Our target is an immunity protein from Enterobacterales, or possibly one domain of it: MVNFDEMVIHEEMKDVILFLIGRREQGMSHPSLDRFFNLHKADKKYESYNTKLISDTKVLINQGEIVSGYKKGPNWKAPKFVTEKKYGIE

And here is our starting minibinder, 63 residues long: MSEEELRLEERLLSRRFSSMSEEERRALYRRYLRLARNSRRARRFVRMMRKWMEEDADIYQAA

Computed backbone of the complex, before any changes:
């Protein structure tokens, strides 16, 4: 079982977004990302996680790592914590 | 109605949905299923809630 609370606490939001988008080929909508961060206590780490989420998704789109939808972009790359199998990731 | 207004409504609904317990979300979904027989707005909300529940399932039930 993946420990999402620990992931949100210890990883950068952009890397968590990349992980989440990578789990679902059909992609994930912005409301579902917002819900994830709400459920996993992003408000304990960020003054306004929802504002940062909007900004970070724009940065990732600009860098080609995700595309609108949100889906994997041409430059998408699994975050280091995924390849290291942290937090219970298989 | 405009695409912008629809995206805003979807985001606001998702935030309300996300603050509910699992029991509350299922109850709301069932309530809107009943309303959807006679309401296009309720039918739209049912589709949105189903989409979000599917996205959550893929996050939390995948190994």
């Amino acid at each position: 079982m993946v420990n999402f609370d620990e992931m949100v606490i210890h990883e950068e939001m952009k890397d968590v977004i990349l992980f989440l988008i990578g789990r679902r080929e059909q992609g994930m909508s912005h409301p579902s990302l917002d819900r994830f961060f709400n459920l996993h206590k992003a408000d304990k780490k960020y003054e306004s996680y929802n504002t940062k989420l909007i900004s970070d998704t724009k940065v990732l789109i600009n860098q080609g790592e995700i595309v609108s939808g949100y889906k994997k972009g041409p430059n998408w790359k699994a975050p280091k914590f995924v390849t290291e199998k942290k937090y219970g990731i298989e | 109605m405009s695409e912008e207004e629809l995206r805003l409504e979807e985001r606001l609904l998702s935030r309300r949905f996300s603050s509910m317990s699992e029991e509350e979300r299922r109850a709301l979904y069932r309530r809107y299923l009943r309303l959807a027989r006679n309401s296009r707005r309720a039918r739209r909300f049912v589709r949105m809630m189903r989409k979000w529940m599917e996205e959550d399932a893929d996050i939390y039930q995948a190994a």

Let's begin with the site. The binder's third helix lies against a hydrophobic patch formed by the target's Phe4, Leu20, Met28 and Phe36, and reaches the target's polar Arg24, Ser29, Ser32 and His40. Its first two helices meet the target around Pro31, Asp34 and Arg35. Every structure and outcome here is computed rather than measured. We compare each design with the best so far, which I'll call the reference.

Our first design swaps binder Arg15 to His and Ala62 to Tyr. Arg15 forms a salt bridge with target Asp34, while Ala62 has no lasting contact. As for this pair, the binder ends up with predicted binding about as good as before, so we keep the starting design. His15 hydrogen-bonds to target Asp34 and Tyr49 and rests against Asn38, and binder Arg11 now meets Asp34, which may offset the lost bridge. Tyr62 finds no partner.

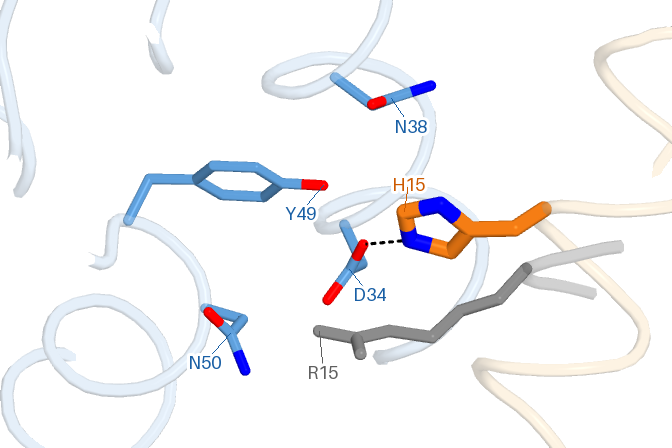
Arg15 to His near target Asp34, Asn38 and Tyr49, with the old side chain gray, the new one orange and the target's residues blue. Only one of the repeated predictions is pictured each time, with dashes for its possible hydrogen bonds; only those that persist from model to model count as bonds in the text.

Next we swap Glu54 to Tyr in the binder's third helix, where the glutamate only grazes target Arg24. This seems to hurt predicted binding. The binder can no longer be placed reliably on the target, which the loss of so faint a contact hardly explains.

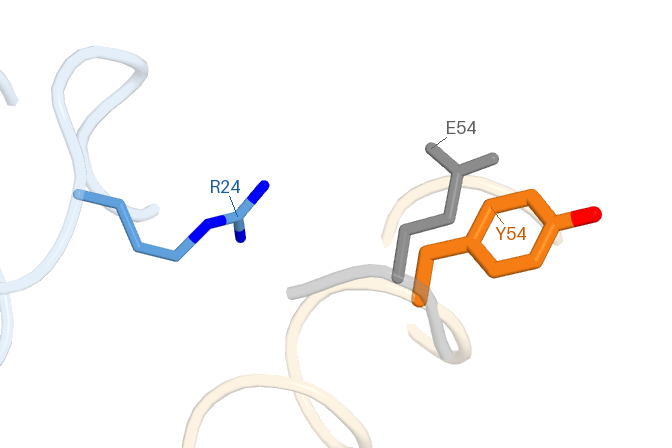
Glu54 to Tyr, beside target Arg24.

Now take binder Glu54 to Pro together with Asp58 to Pro. Glu54 brushes target Arg24, and Asp58 lies against it in a salt bridge. Against the target, the prolines make for a worse predicted binder, with no dependable pose. Proline disrupts helices, and the bridging charge is gone too; either could be responsible.

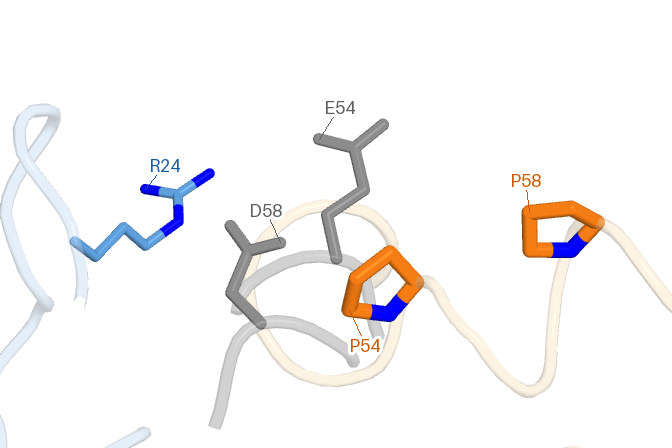
Glu54 to Pro and Asp58 to Pro, laid onto the reference's pose near target Arg24.

Binder Glu55 nestles among target Arg24, Met28 and Ser32, and hydrogen-bonds to Ser29 and Ser32. Swap Glu55 to Met, and we likely have a poorer binder than the reference, going by the prediction. Its placement becomes uncertain. Methionine has the reach but no carboxylate, so I suspect the serines lose their partner.

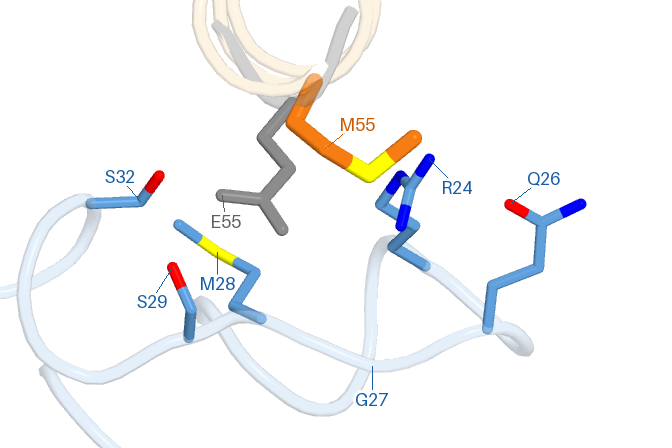
Glu55 to Met, laid onto the reference's pose among target Arg24, Met28, Ser29 and Ser32.

Over in the binder's first helix, Ser18 leans on target Arg35. As for Ser18 to Ala, the design ends up predicted to bind about as well as before, and the reference stays. Alanine leans on the same arginine, suggesting that the hydroxyl adds little here.

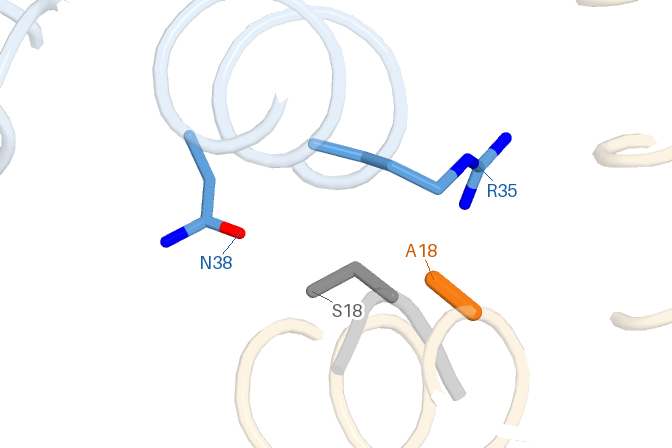
Ser18 to Ala, near target Arg35 and Asn38.

We pair binder Glu55 to Thr with Tyr60 to Leu. Glu55 holds those two target serines, while Tyr60 sits against target Phe4, Phe36 and His40 and hydrogen-bonds to the histidine. The combination seems to hurt modelled binding, and no clear pose emerges. Threonine may be too short for the serines, and leucine lacks both ring and hydroxyl, but we can't divide the blame.

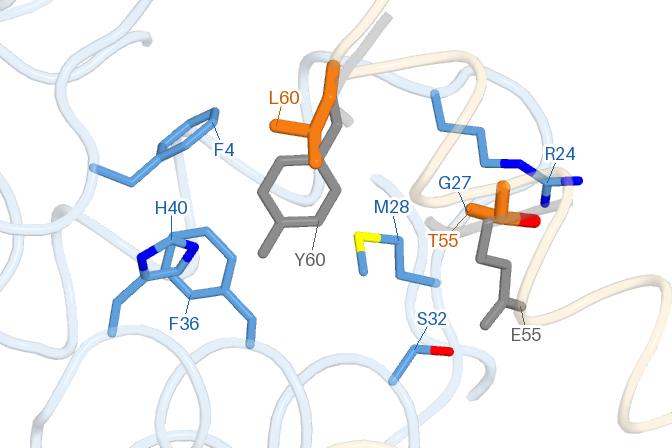
Glu55 to Thr and Tyr60 to Leu, laid onto the reference's pose near target Phe4, Ser32, Phe36 and His40.

What about binder Ser18 to Trp with Glu54 to Thr? The serine touches target Arg35, and the glutamate skims target Arg24. These swaps make for an essentially unchanged binder in the prediction, so neither is kept. Trp18 lies against Arg35 and Thr54 still skims Arg24, though binder Glu55 loses its contact with Arg24. Position 18 apparently accepts both small and large side chains, and position 54 can do without a charge.

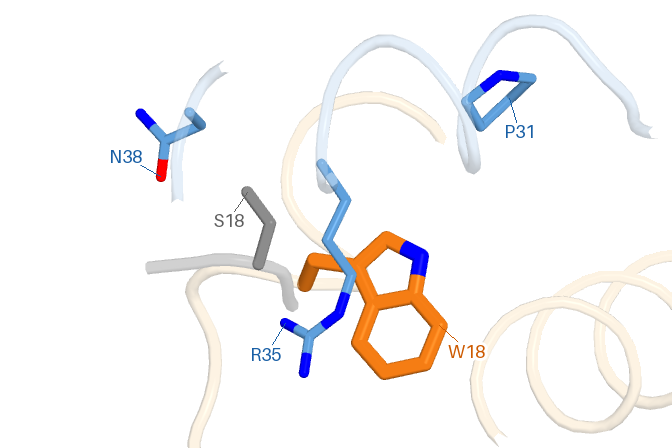
Ser18 to Trp, near target Pro31, Arg35 and Asn38.

Binder Ser19, in the first helix, has no regular partner on the target. Swap Ser19 to Arg, and the prediction is a far better binder than the reference. The arginine forms a salt bridge with target Asp34, lies along Asn38 and hydrogen-bonds to Tyr49. Target Arg35 also gains a backbone hydrogen bond with binder Ser18 and a salt bridge with binder Glu22. A long, positive side chain plausibly spans a gap that serine cannot. This becomes our reference.

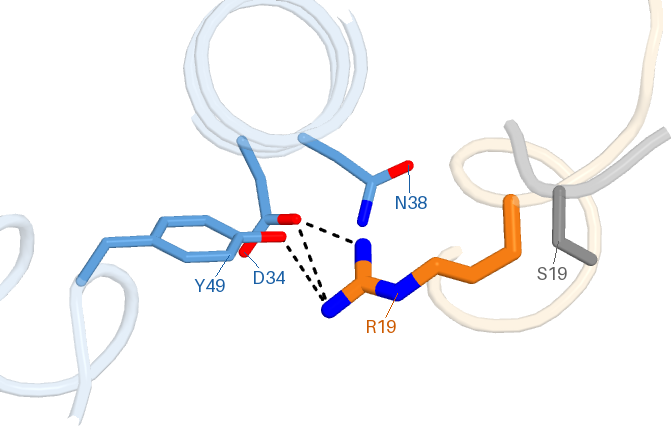
Ser19 to Arg, with target Asp34, Asn38 and Tyr49.

From there we swap binder Glu22 to Asn, Leu33 to Ala and Tyr60 to Glu. Glu22 bridges to target Arg35, Leu33 has no steady contact, and Tyr60 meets target Phe4 and His40. With this trio, the binder ends up with worse predicted binding. Asn22 hydrogen-bonds to Arg35, Ala33 stays unengaged, Glu60 still touches Phe4 and bonds to His40, and binder Asp56 gains a hydrogen bond to target Ser32. The cost may lie in giving up a salt bridge, an aromatic ring, or both.

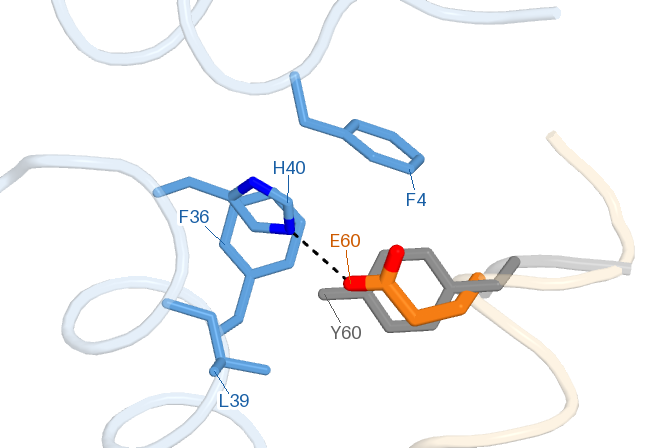
Tyr60 to Glu, near target Phe4, Phe36 and His40.

Next come binder Phe17 to Lys and Ile59 to Glu. Phe17 just brushes target Arg35; Ile59 sits among target Phe4, Leu20, Met28 and Phe36, with a backbone hydrogen bond to Arg23. This seems to hurt predicted binding badly, leaving no trustworthy pose. Burying a charge in that oily patch is my main suspect, although the lysine could contribute.

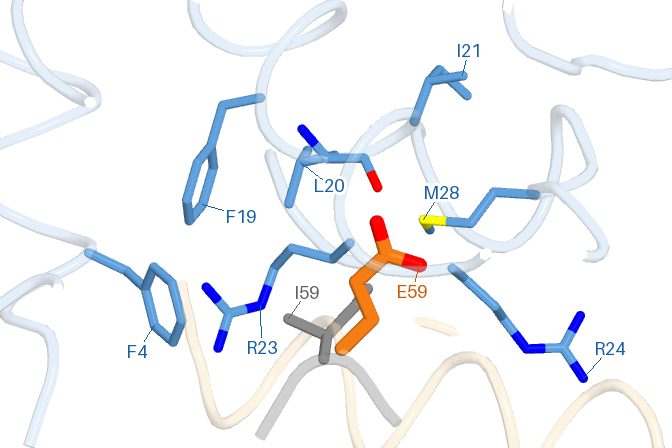
Ile59 to Glu, laid onto the reference's pose near target Phe4, Leu20, Arg23 and Met28.

In a binder loop, Met20 makes a backbone hydrogen bond with target Arg35. Against the target, Met20 to Trp makes for a worse computed binder. Tryptophan keeps that bond, so the contacts don't tell us why.

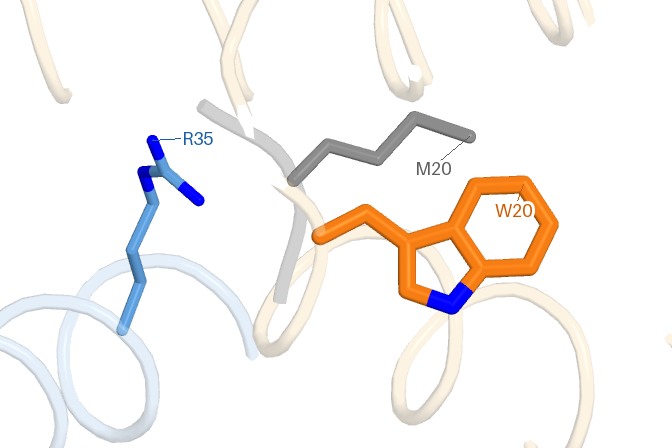
Met20 to Trp, beside target Arg35.

Now consider binder Arg25 to Lys and Ala63 to Leu. Arg25, in the second helix, presses against target Arg35, positive beside positive, and the terminal Ala63 touches target Val2. With both swaps in the binder, we expect much poorer binding than the reference's. There is no reliable pose to inspect. Lysine retains the like charge and leucine adds bulk at the tip, but neither obviously explains so large a drop.

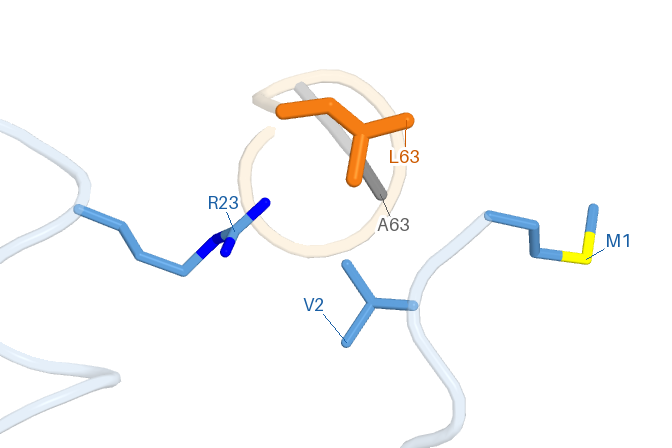
Ala63 to Leu, near target Met1, Val2 and Arg23.

Another design combines binder Arg25 to Val with Glu54 to Asp. Again, Arg25 abuts target Arg35, and Glu54 grazes target Arg24. As for these swaps, the binder ends up with better predicted binding, and we carry both forward. Val25 and Asp54 only brush their respective arginines. Binder Phe17 settles against target Pro31 and Arg35, with a backbone hydrogen bond to the latter. Meanwhile, binder Ser18 loses its backbone bond to Arg35, and Arg19 its links to target Asp34 and Tyr49. Relief of charge repulsion may outweigh those losses, though neither swap is tested alone.

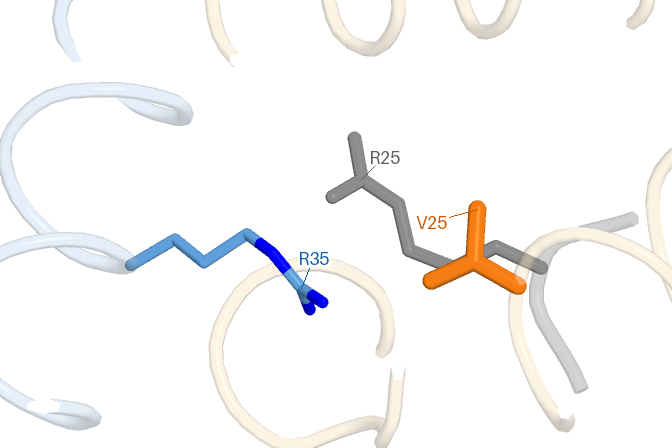
Arg25 to Val, beside target Arg35.

Back in the binder's third helix, we swap Ile59 to Leu and Tyr60 to Glu. Ile59 covers the hydrophobic patch, while Tyr60 rests on target Phe4 and bonds to His40. The pair seems to hurt computed binding severely. Leu59 keeps target Leu20, Met28 and Phe36, but Glu60 holds on to nothing. Neither position now covers Phe4 or reaches His40, which may account for the drop.

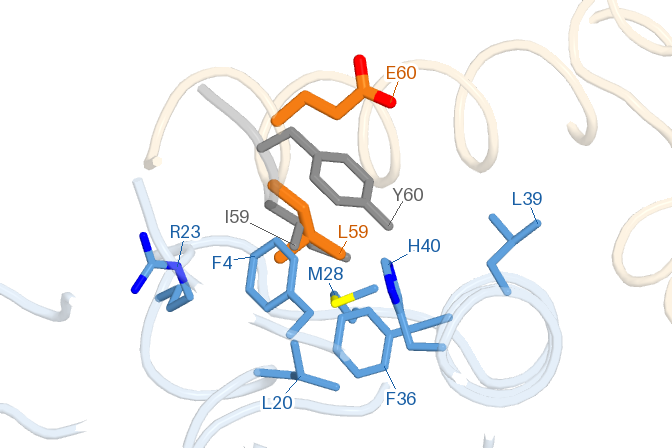
Ile59 to Leu and Tyr60 to Glu, among target Phe4, Leu20, Met28, Phe36 and His40.

Suppose binder Ile59 to Leu comes with Val25 to Leu instead. The isoleucine is in its patch, and the valine skims target Arg35. These make for a worse binder in the prediction. Leu25 still only skims Arg35, Leu59 meets target Leu20 and Met28 but neither phenylalanine, and binder Trp52 loses a backbone hydrogen bond with target Ser32. The third helix may be seated less snugly.

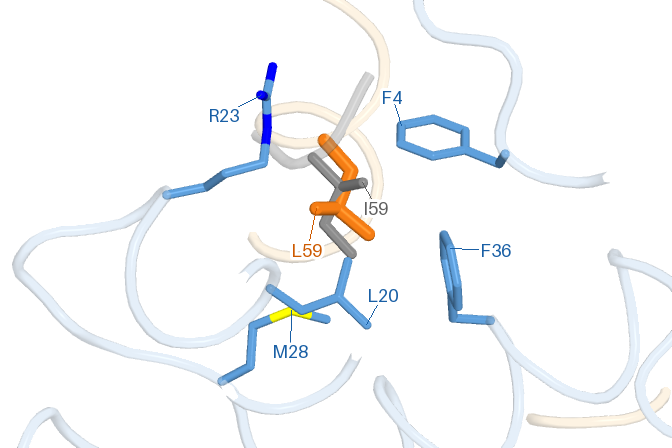
Ile59 to Leu, near target Phe4, Leu20, Met28 and Phe36.

We also try binder Ile59 to Leu alongside Leu6 to Arg and Ser14 to Ala. Ile59 has those same hydrophobic partners; in the first helix, Leu6 has none and Ser14 touches target Pro31. Put these swaps in, and we likely have a better binder than the reference, by the prediction, so all three stay. Arg6 finds no partner, Ala14 rests on Pro31, and Leu59 meets target Leu20, Met28 and Phe36. Alanine favors helices and suits proline's nonpolar ring, but the contacts don't settle the cause. Leu59 has now appeared in both better and worse designs, so its companions seem to matter.

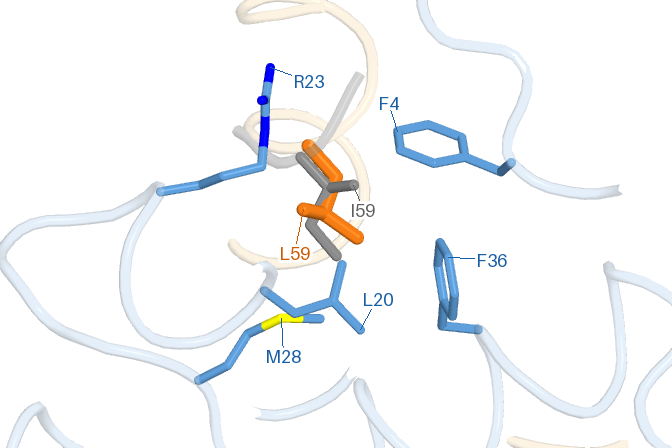
Ile59 to Leu, with target Phe4, Leu20, Arg23, Met28 and Phe36.

Next are binder Arg19 to Met and Ala62 to Asp. By now Arg19 only grazes target Asn38, Tyr49 and Asn50, and Ala62 has a backbone hydrogen bond with target Arg23. Here the binder ends up predicted to bind about as well as before, and the reference stands. Met19 brushes Asn38, Asp62 brushes target Met1, and binder Ala63 leaves target Val2. With its salt bridge already gone, Arg19 may have little to lose.

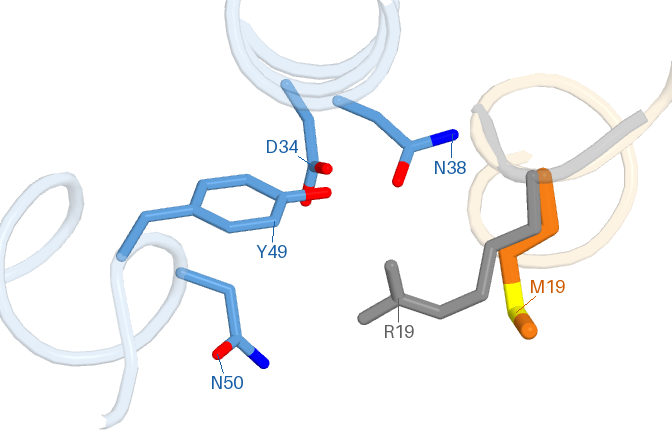
Arg19 to Met, near target Asp34, Asn38, Tyr49 and Asn50.

Then we swap binder Met20 to Leu and Gln61 to Arg. Met20 has its backbone bond with target Arg35, and Gln61, in the third helix, has no lasting contact. This seems to help predicted binding, and both swaps join the reference. The leucine keeps the backbone bond, Arg61 stays unengaged, and binder Trp52 gains a hydrogen bond to target Ser29. Neither new side chain adds a contact, so the benefit may be indirect.

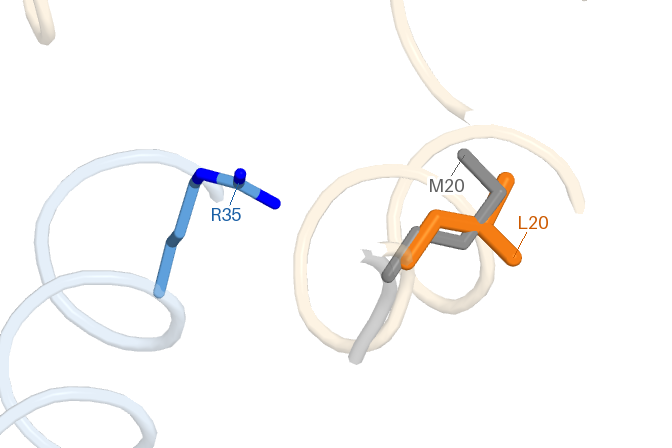
Met20 to Leu, beside target Arg35.

Now take binder Phe17 to Val and Tyr60 to Phe. Phe17 lies against target Pro31 and Arg35, with a backbone bond to the arginine; Tyr60 meets target Phe4 and hydrogen-bonds to His40. Against the target, these make for a far worse predicted binder, one that can't be placed with confidence. We have removed a ring at one position and a hydroxyl at the other, and either loss could matter.

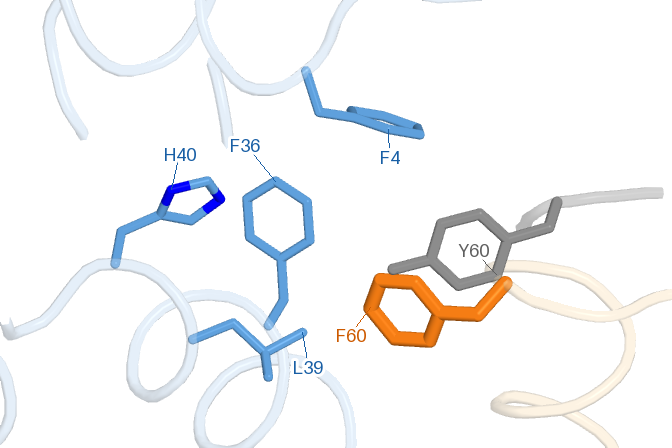
Tyr60 to Phe, near target Phe4, Phe36 and His40.

Our best design therefore carries Leu6 to Arg, Ser14 to Ala, Ser19 to Arg, Met20 to Leu, Arg25 to Val, Glu54 to Asp, Ile59 to Leu and Gln61 to Arg. It is predicted to bind far better than the start, with a confidently modelled interface.

Here is its sequence: MSEEERRLEERLLARRFSRLSEEEVRALYRRYLRLARNSRRARRFVRMMRKWMDEDADLYRAA

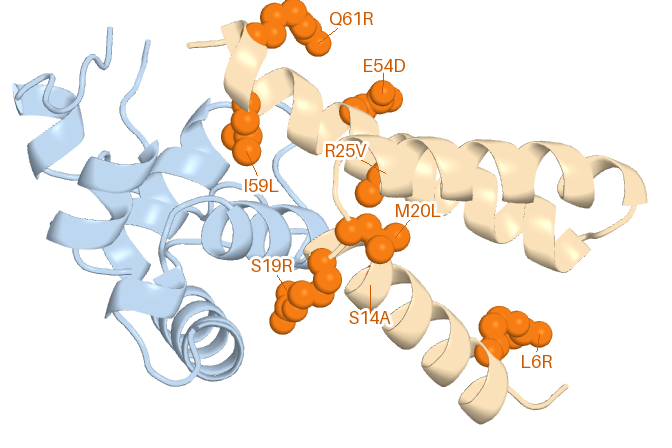
The whole final complex, with the target pale blue, the binder pale orange and side chains that differ from the start as orange spheres.

So what does this target want? Along the binder's third helix, the predictions favor leucine or isoleucine at 59 for the hydrophobic patch, and tyrosine at 60 for target Phe4 and His40. They favor acidic side chains nearby: Glu55 for target Ser29 and Ser32, and probably Asp58 for target Arg24. Binder Trp52 on target Pro31 and binder Asp56 on target Arg35 also carry the interface, though we never swap them.

Across the rest of the binder, the clearest predicted gain comes from arginine at 19, reaching toward target Asp34 and Tyr49, even if it later seems replaceable. The favored design also has a small residue at 14 and an aromatic ring at 17 against target Pro31, backbone bonds from 17 and 20 to target Arg35, and a compact, neutral residue at 25.

The predictions discourage a negative charge at 59 or 60, prolines in the third helix, and giving up Phe17 or Tyr60, although those lessons come from combined swaps. Single swaps warn against tryptophan at 20, tyrosine at 54 and methionine at 55.